# Mutating a minibinder against a PTS sugar transporter subunit IIA

The target was subunit IIA of a PTS sugar transporter from an Alphaproteobacteria bacterium, or possibly one domain of that protein.

Target sequence: MTVPFPLPDITLTAVRAAQVRDVLRQMTGMLEKTHAVDSAAMAQLLMDAETTGGSAIGDGIAVISARVPVDVAPRRLCAFARLERPLAFRGVETHPCDIVYMMVTPEHEAQAHLRDLSAIIRALRDRDFVARLREADTPERVANLFRARDMALTRAA

Starting minibinder, 91 residues: MRKTIEEVADRLVDYLDDDEPDEAKELLREAFRRLGGQELPEEALDIILANIKELAQENGGELSVEEVADFIEALYLSGYQAILELYRESQ

Predicted complex (target, then binder):
Amino acid sequence: MTVPFPLPDITLTAVRAAQVRDVLRQMTGMLEKTHAVDSAAMAQLLMDAETTGGSAIGDGIAVISARVPVDVAPRRLCAFARLERPLAFRGVETHPCDIVYMMVTPEHEAQAHLRDLSAIIRALRDRDFVARLREADTPERVANLFRARDMALTRAA
Amino acid sequence: MRKTIEEVADRLVDYLDDDEPDEAKELLREAFRRLGGQELPEEALDIILANIKELAQENGGELSVEEVADFIEALYLSGYQAILELYRESQ
């Protein structure tokens, strides 16, 4: 299997926020610094998705995704955040989460979106990997953990 | 919730391995009704099955229960509109 893992374009650690909306604004705002995107529209679409469909997958992890108009984001973009204080995210039940993975995908790429989302869910259900993500002390170390995992899986395939 | 999804994926793989697509489709219909309270239209179920079979082709022809469960959870988290867009892309 050689499909690339949807690596985070931005990684944040020690994020402080009182509300889920503030987490999403920080994550999308960082993306806007290096990409031609509409961070406010992205944050709102992701907040709508969290409200409607939920995001919590268990073990303190939220995965939030939305398909967006091309003028909001012209390509798939992902971000990772570790929160200093867990916030309540929707799932089957509301759960406090300290890890947030977000992904936006342009409209008309729903198949790719679902495959990428499936891969993200699998990575974040790996308890040893998540433990390393929680122990990482810099954004760069988080990014390297994702790359190393992706390389290891590609080699084992 | 994940345990329920894994049980559905396991049964789904069995039905698909045995070439029982009608049973697989009915299993998905019931699973989404129970997990999200949504009644999926027939066309959506067909498309979901087609996408699951594509996962098998990309994975060397075999269905992994874990991969199918991840895909079902991705569908659940993405909501009904993602399924509709998947349908439009299949046209």

The site centred on a target helix running through A110 to R125, which carries the hydrophobic L114, L117 and I121 and the basic R115, R122 and R125. Nearby loops and the strand residue R67 bordered it. All complexes were modelled, and every binding outcome is a prediction drawn from them rather than a measurement. Mutations always refer to the binder.

## 1. E54W + F71W + L77T

Variant E54W + F71W + L77T had far lower predicted affinity than the starting design. In helix 3, E54 had paired with target R115 and hydrogen-bonded to Q111. In helix 4, F71 had rested on target L114, and L77 on S55 and I121. No reliable pose emerged, so lost charge, added bulk and reduced hydrophobic contact all remained possible causes.

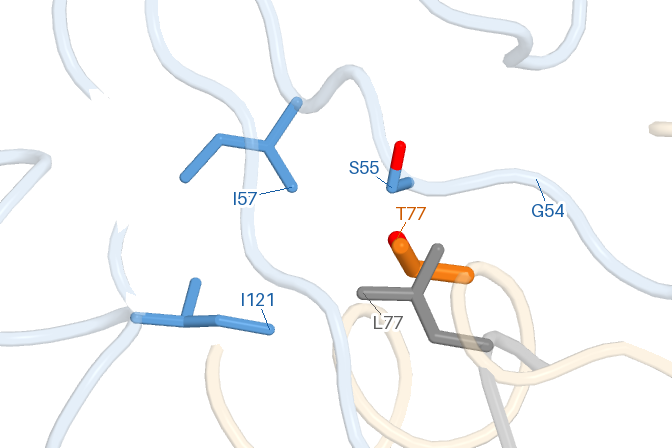
L77T near target S55, I57 and I121, with the old side chain gray, the new one orange and target residues blue. In every panel, a dashed line is a polar contact in that particular model; the discussion ignores those that don't recur across predictions.

## 2. N51Q + Q81D

With N51Q + Q81D introduced, the computed verdict for binding was improvement. N51 in helix 3 had hydrogen-bonded to target Q111, whereas the longer Q51 lay against Q111 and reached R115 with a hydrogen bond. In helix 5, Q81 had only grazed target R67, but D81 hydrogen-bonded to it through its own backbone. Either mutation could have helped, and both were carried forward.

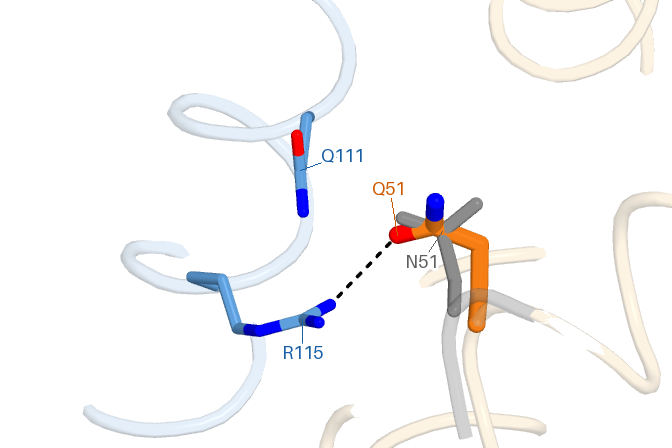
N51Q beside target Q111 and R115.

## 3. E58A + E73Q + A74E

In terms of predicted binding, E58A + E73Q + A74E made the binder far inferior to the best design so far. E58 (helix 3) and E73 (helix 4) had formed salt bridges with target R115 and R125, respectively, and A74 had fitted against L117 and S118. The candidate could not be placed confidently. Plausibly, it lost useful charges while forcing a carboxylate into a tight, partly hydrophobic spot.

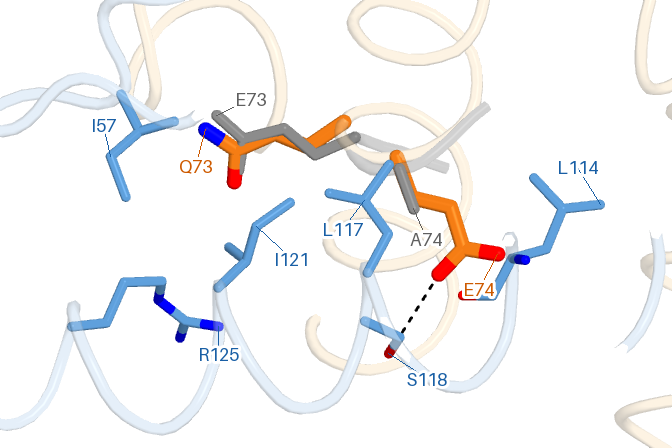
A74E and E73Q near target L117, S118, I121 and R125.

## 4. R2K + E73A

When introduced into this binder, R2K + E73A greatly impaired modelled binding. Like R2, K2 in helix 1 touched target R125, although its like-charged neighbour became R127. A73 still met target I121 but could not pair with R125, which binder D70 took up. Binder Q51 also lost its hydrogen bond to target R115. The missing E73 charge was a likely contributor.

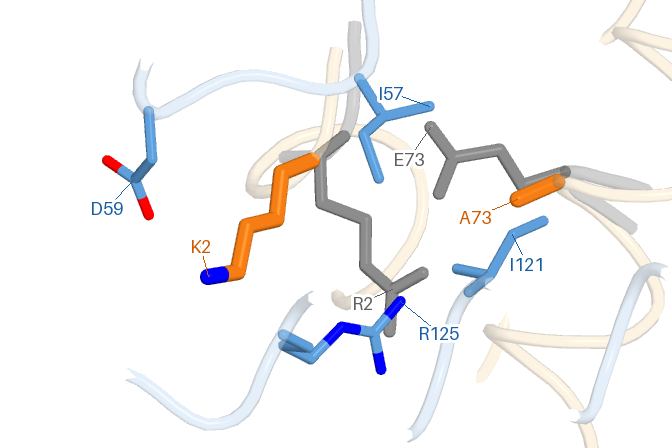
R2K and E73A near target I121 and R125.

## 5. Q51L + A74N + E85W

For Q51L + A74N + E85W, predicted binding went down sharply, and no dependable pose was found. Leucine could not replace the hydrogen bond from Q51 to target R115, and asparagine needed more room than A74. E85 in helix 5 had paired with target R67 and hydrogen-bonded to the backbone of H108 and E109, a role poorly suited to tryptophan.

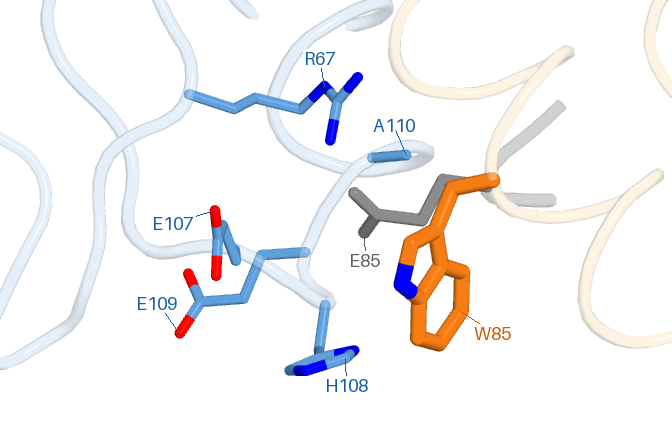
E85W, laid onto the earlier design's pose, near target R67, H108, E109 and A110.

## 6. E58Q + D70T

The E58Q + D70T variant was expected to be a much worse binder than the best design so far. Q58 gave up the salt bridge to target R115. In helix 4, T70 touched target S118 and I121 but lacked the bridge from D70 to R122. Binder Q51 and E54 lost their bonds to target R115 too, suggesting that neutral polar groups could not sustain this charged network.

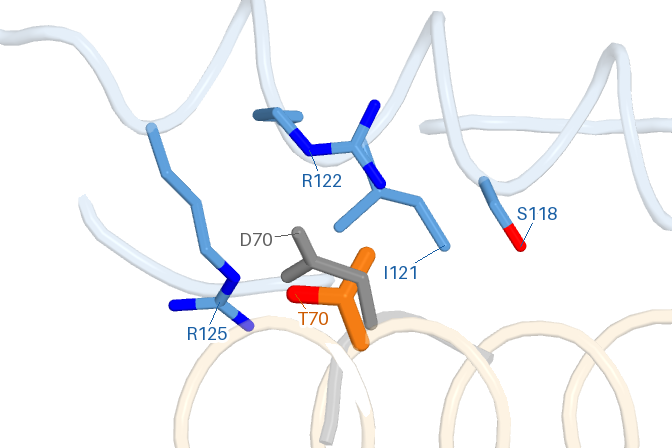
D70T among target S118, I121, R122 and R125.

## 7. F71Y + L75M + A82T

Variant F71Y + L75M + A82T had higher predicted affinity than the best design so far. All three positions kept their contact with target L114. Y71 added a hydrogen bond from its backbone to target S118, and T82 in helix 5 added one to R67. Binder S78 bonded to target H113, and D81 replaced E85 as the salt-bridge partner of R67. New polar bonds around a preserved hydrophobic centre may explain the gain. All three mutations were retained.

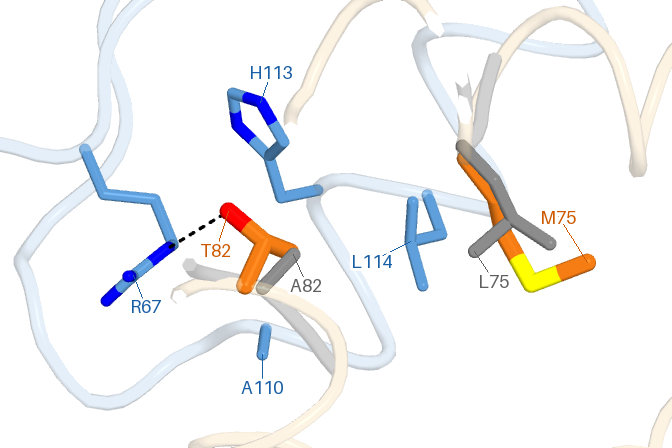
A82T and L75M near target R67, H113 and L114.

## 8. M1F + M75A

With M1F + M75A introduced, the computed verdict was impairment. At the binder's N terminus, F1 touched target V92 as methionine had. A75 in helix 4 scarcely reached target L114, and binder L77 lost contact with I121. Thinner hydrophobic packing was the likelier explanation, although M75A was not tested alone.

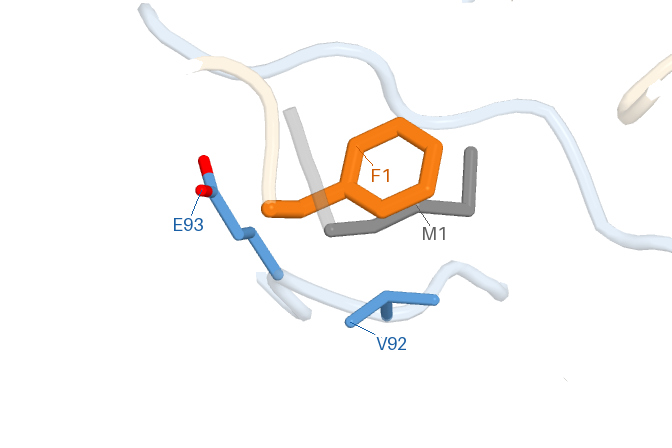
M1F beside target V92 and E93.

## 9. E85P + L86A

In predicted binding, E85P + L86A left the binder far inferior to the best design so far. E85 had contacted target R67, H108 and A110 and hydrogen-bonded to H108, whereas P85 merely brushed R67. A86 lost the contact that leucine had made with target Q111, and binder Q51 also parted from Q111. Proline may additionally have distorted helix 5.

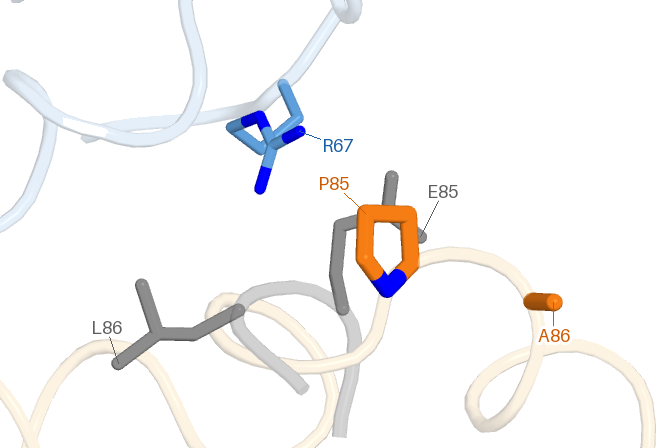
E85P and L86A near target R67, with the old binder laid onto the new pose.

## 10. E73S + E85L + E89F

Introducing E73S + E85L + E89F greatly impaired modelled binding. S73 lost the salt bridge to target R125 and most of the contact with I121. In helix 5, L85 and F89 both touched target H108, but the hydrogen bonds from E85 to H108 and from E89 to the backbone of E109, A110 and Q111 disappeared. Nonpolar contact apparently did not compensate.

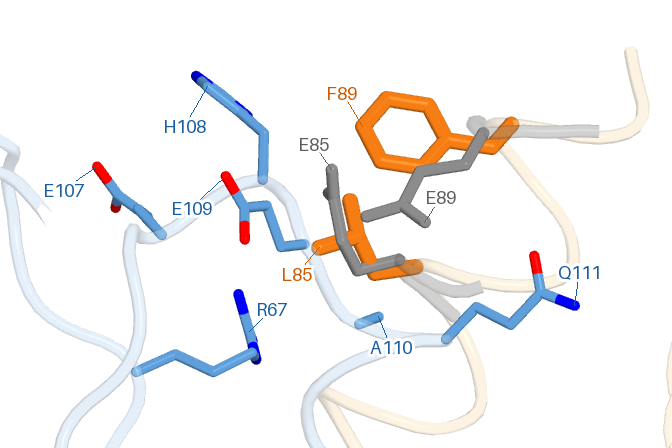
E85L and E89F near target H108, E109, A110 and Q111.

## 11. E54D + E73P + S78T

For E54D + E73P + S78T, predicted binding fell steeply. D54 kept its charge but no longer paired with target R115, perhaps because it was too short. P73 still touched target I121 but lost R125 and risked kinking helix 4. At position 78 of that helix, threonine lacked serine's hydrogen bond to target H113. New salt bridges from binder E6 and D70 to target R125 did not rescue the candidate.

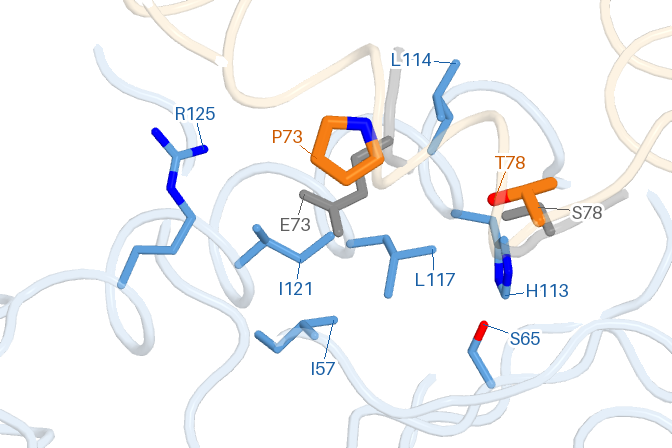
S78T and E73P near target H113, L114, I121 and R125.

## 12. Q51E + L63Y

The Q51E + L63Y variant was expected to be a better binder than the best design so far. E51 preserved glutamine's contacts with target Q111 and turned the hydrogen bond to R115 into a salt bridge. Binder E67 also paired with target R122. Loop position 63 made no lasting target contact with either residue, so the added charge was the more plausible cause. Both mutations were kept.

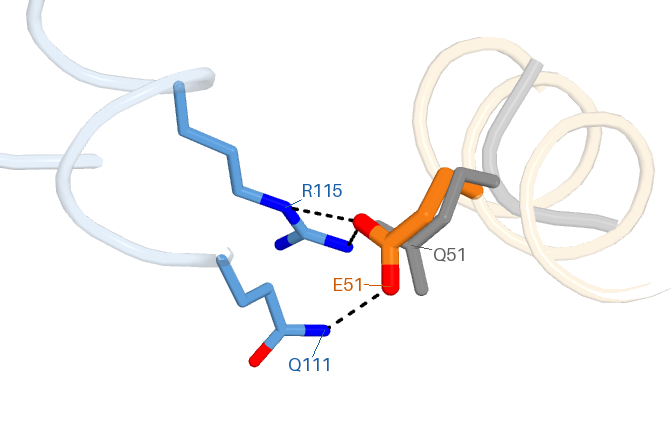
Q51E beside target Q111 and R115.

## 13. E58K + D70R + E89L

Variant E58K + D70R + E89L had far lower predicted affinity and yielded no trustworthy pose. E58 and D70 had paired with target R115 and R122, so reversing their charges probably introduced repulsion. Leucine also could not supply the hydrogen bonds from E89 to the backbone of target E109 and A110.

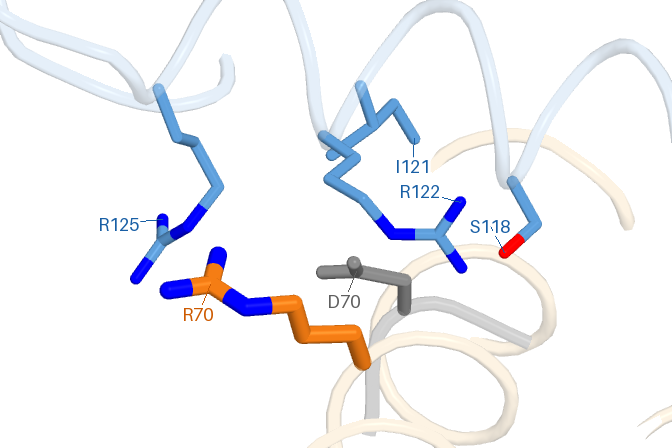
D70R among target S118, I121, R122 and R125.

## 14. D10E + L55M

With D10E + L55M introduced, the computed verdict was essentially no change. Neither position 10 in helix 1 nor position 55 in helix 3 engaged the target steadily, before or after. These conservative mutations were not carried forward.

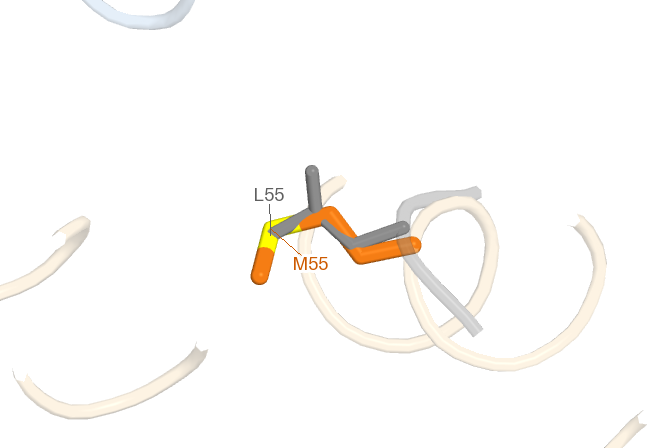
L55M, with no target residue close enough to be drawn.

## 15. E54Y + A74V + L77E

In predicted binding, E54Y + A74V + L77E made the binder far inferior to the best design so far. Tyrosine removed a charged partner of target R115, valine added bulk where A74 met L117 and S118, and glutamate replaced the leucine lying against I121. Without a credible pose, these effects could not be separated.

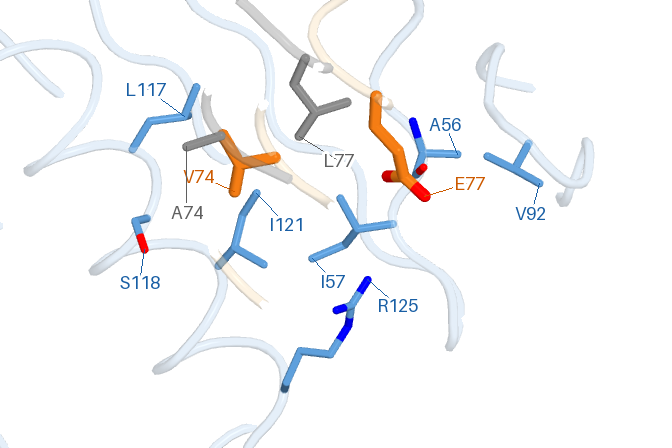
L77E and A74V near target L117, S118 and I121.

## Final design and what the target wants

Candidate 12 was the best overall, with a confidently modelled interface and far better predicted binding than the start. It carried N51E + L63Y + F71Y + L75M + Q81D + A82T.

Final sequence: MRKTIEEVADRLVDYLDDDEPDEAKELLREAFRRLGGQELPEEALDIILAEIKELAQENGGEYSVEEVADYIEAMYLSGYDTILELYRESQ

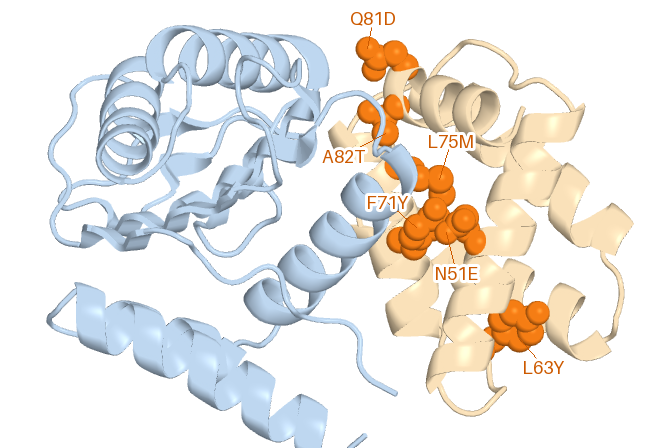
The final complex, with the target pale blue, the binder pale orange and side chains that differ from the start as orange spheres.

Because mutations came in groups, individual preferences remained inferences. The predictions favored acidic side chains facing the target's arginines: binder E51, E54 and E58 at R115, E67 and D70 at R122, and E73 at R125. In the centre, they favored substantial, largely hydrophobic side chains, with binder Y71 and M75 on target L114 and L77 on I121, alongside a small A74 against L117 and S118.

Around that centre, the predictions favored hydrogen bonding from binder S78 to target H113, D81 and T82 to R67, E85 to H108, and E89 to the backbone of E109 and A110, with L86 covering Q111. They argued against neutralizing or reversing the interface acids, shortening residue 54, enlarging residue 74, trimming the hydrophobic contacts and placing proline in the binding helices.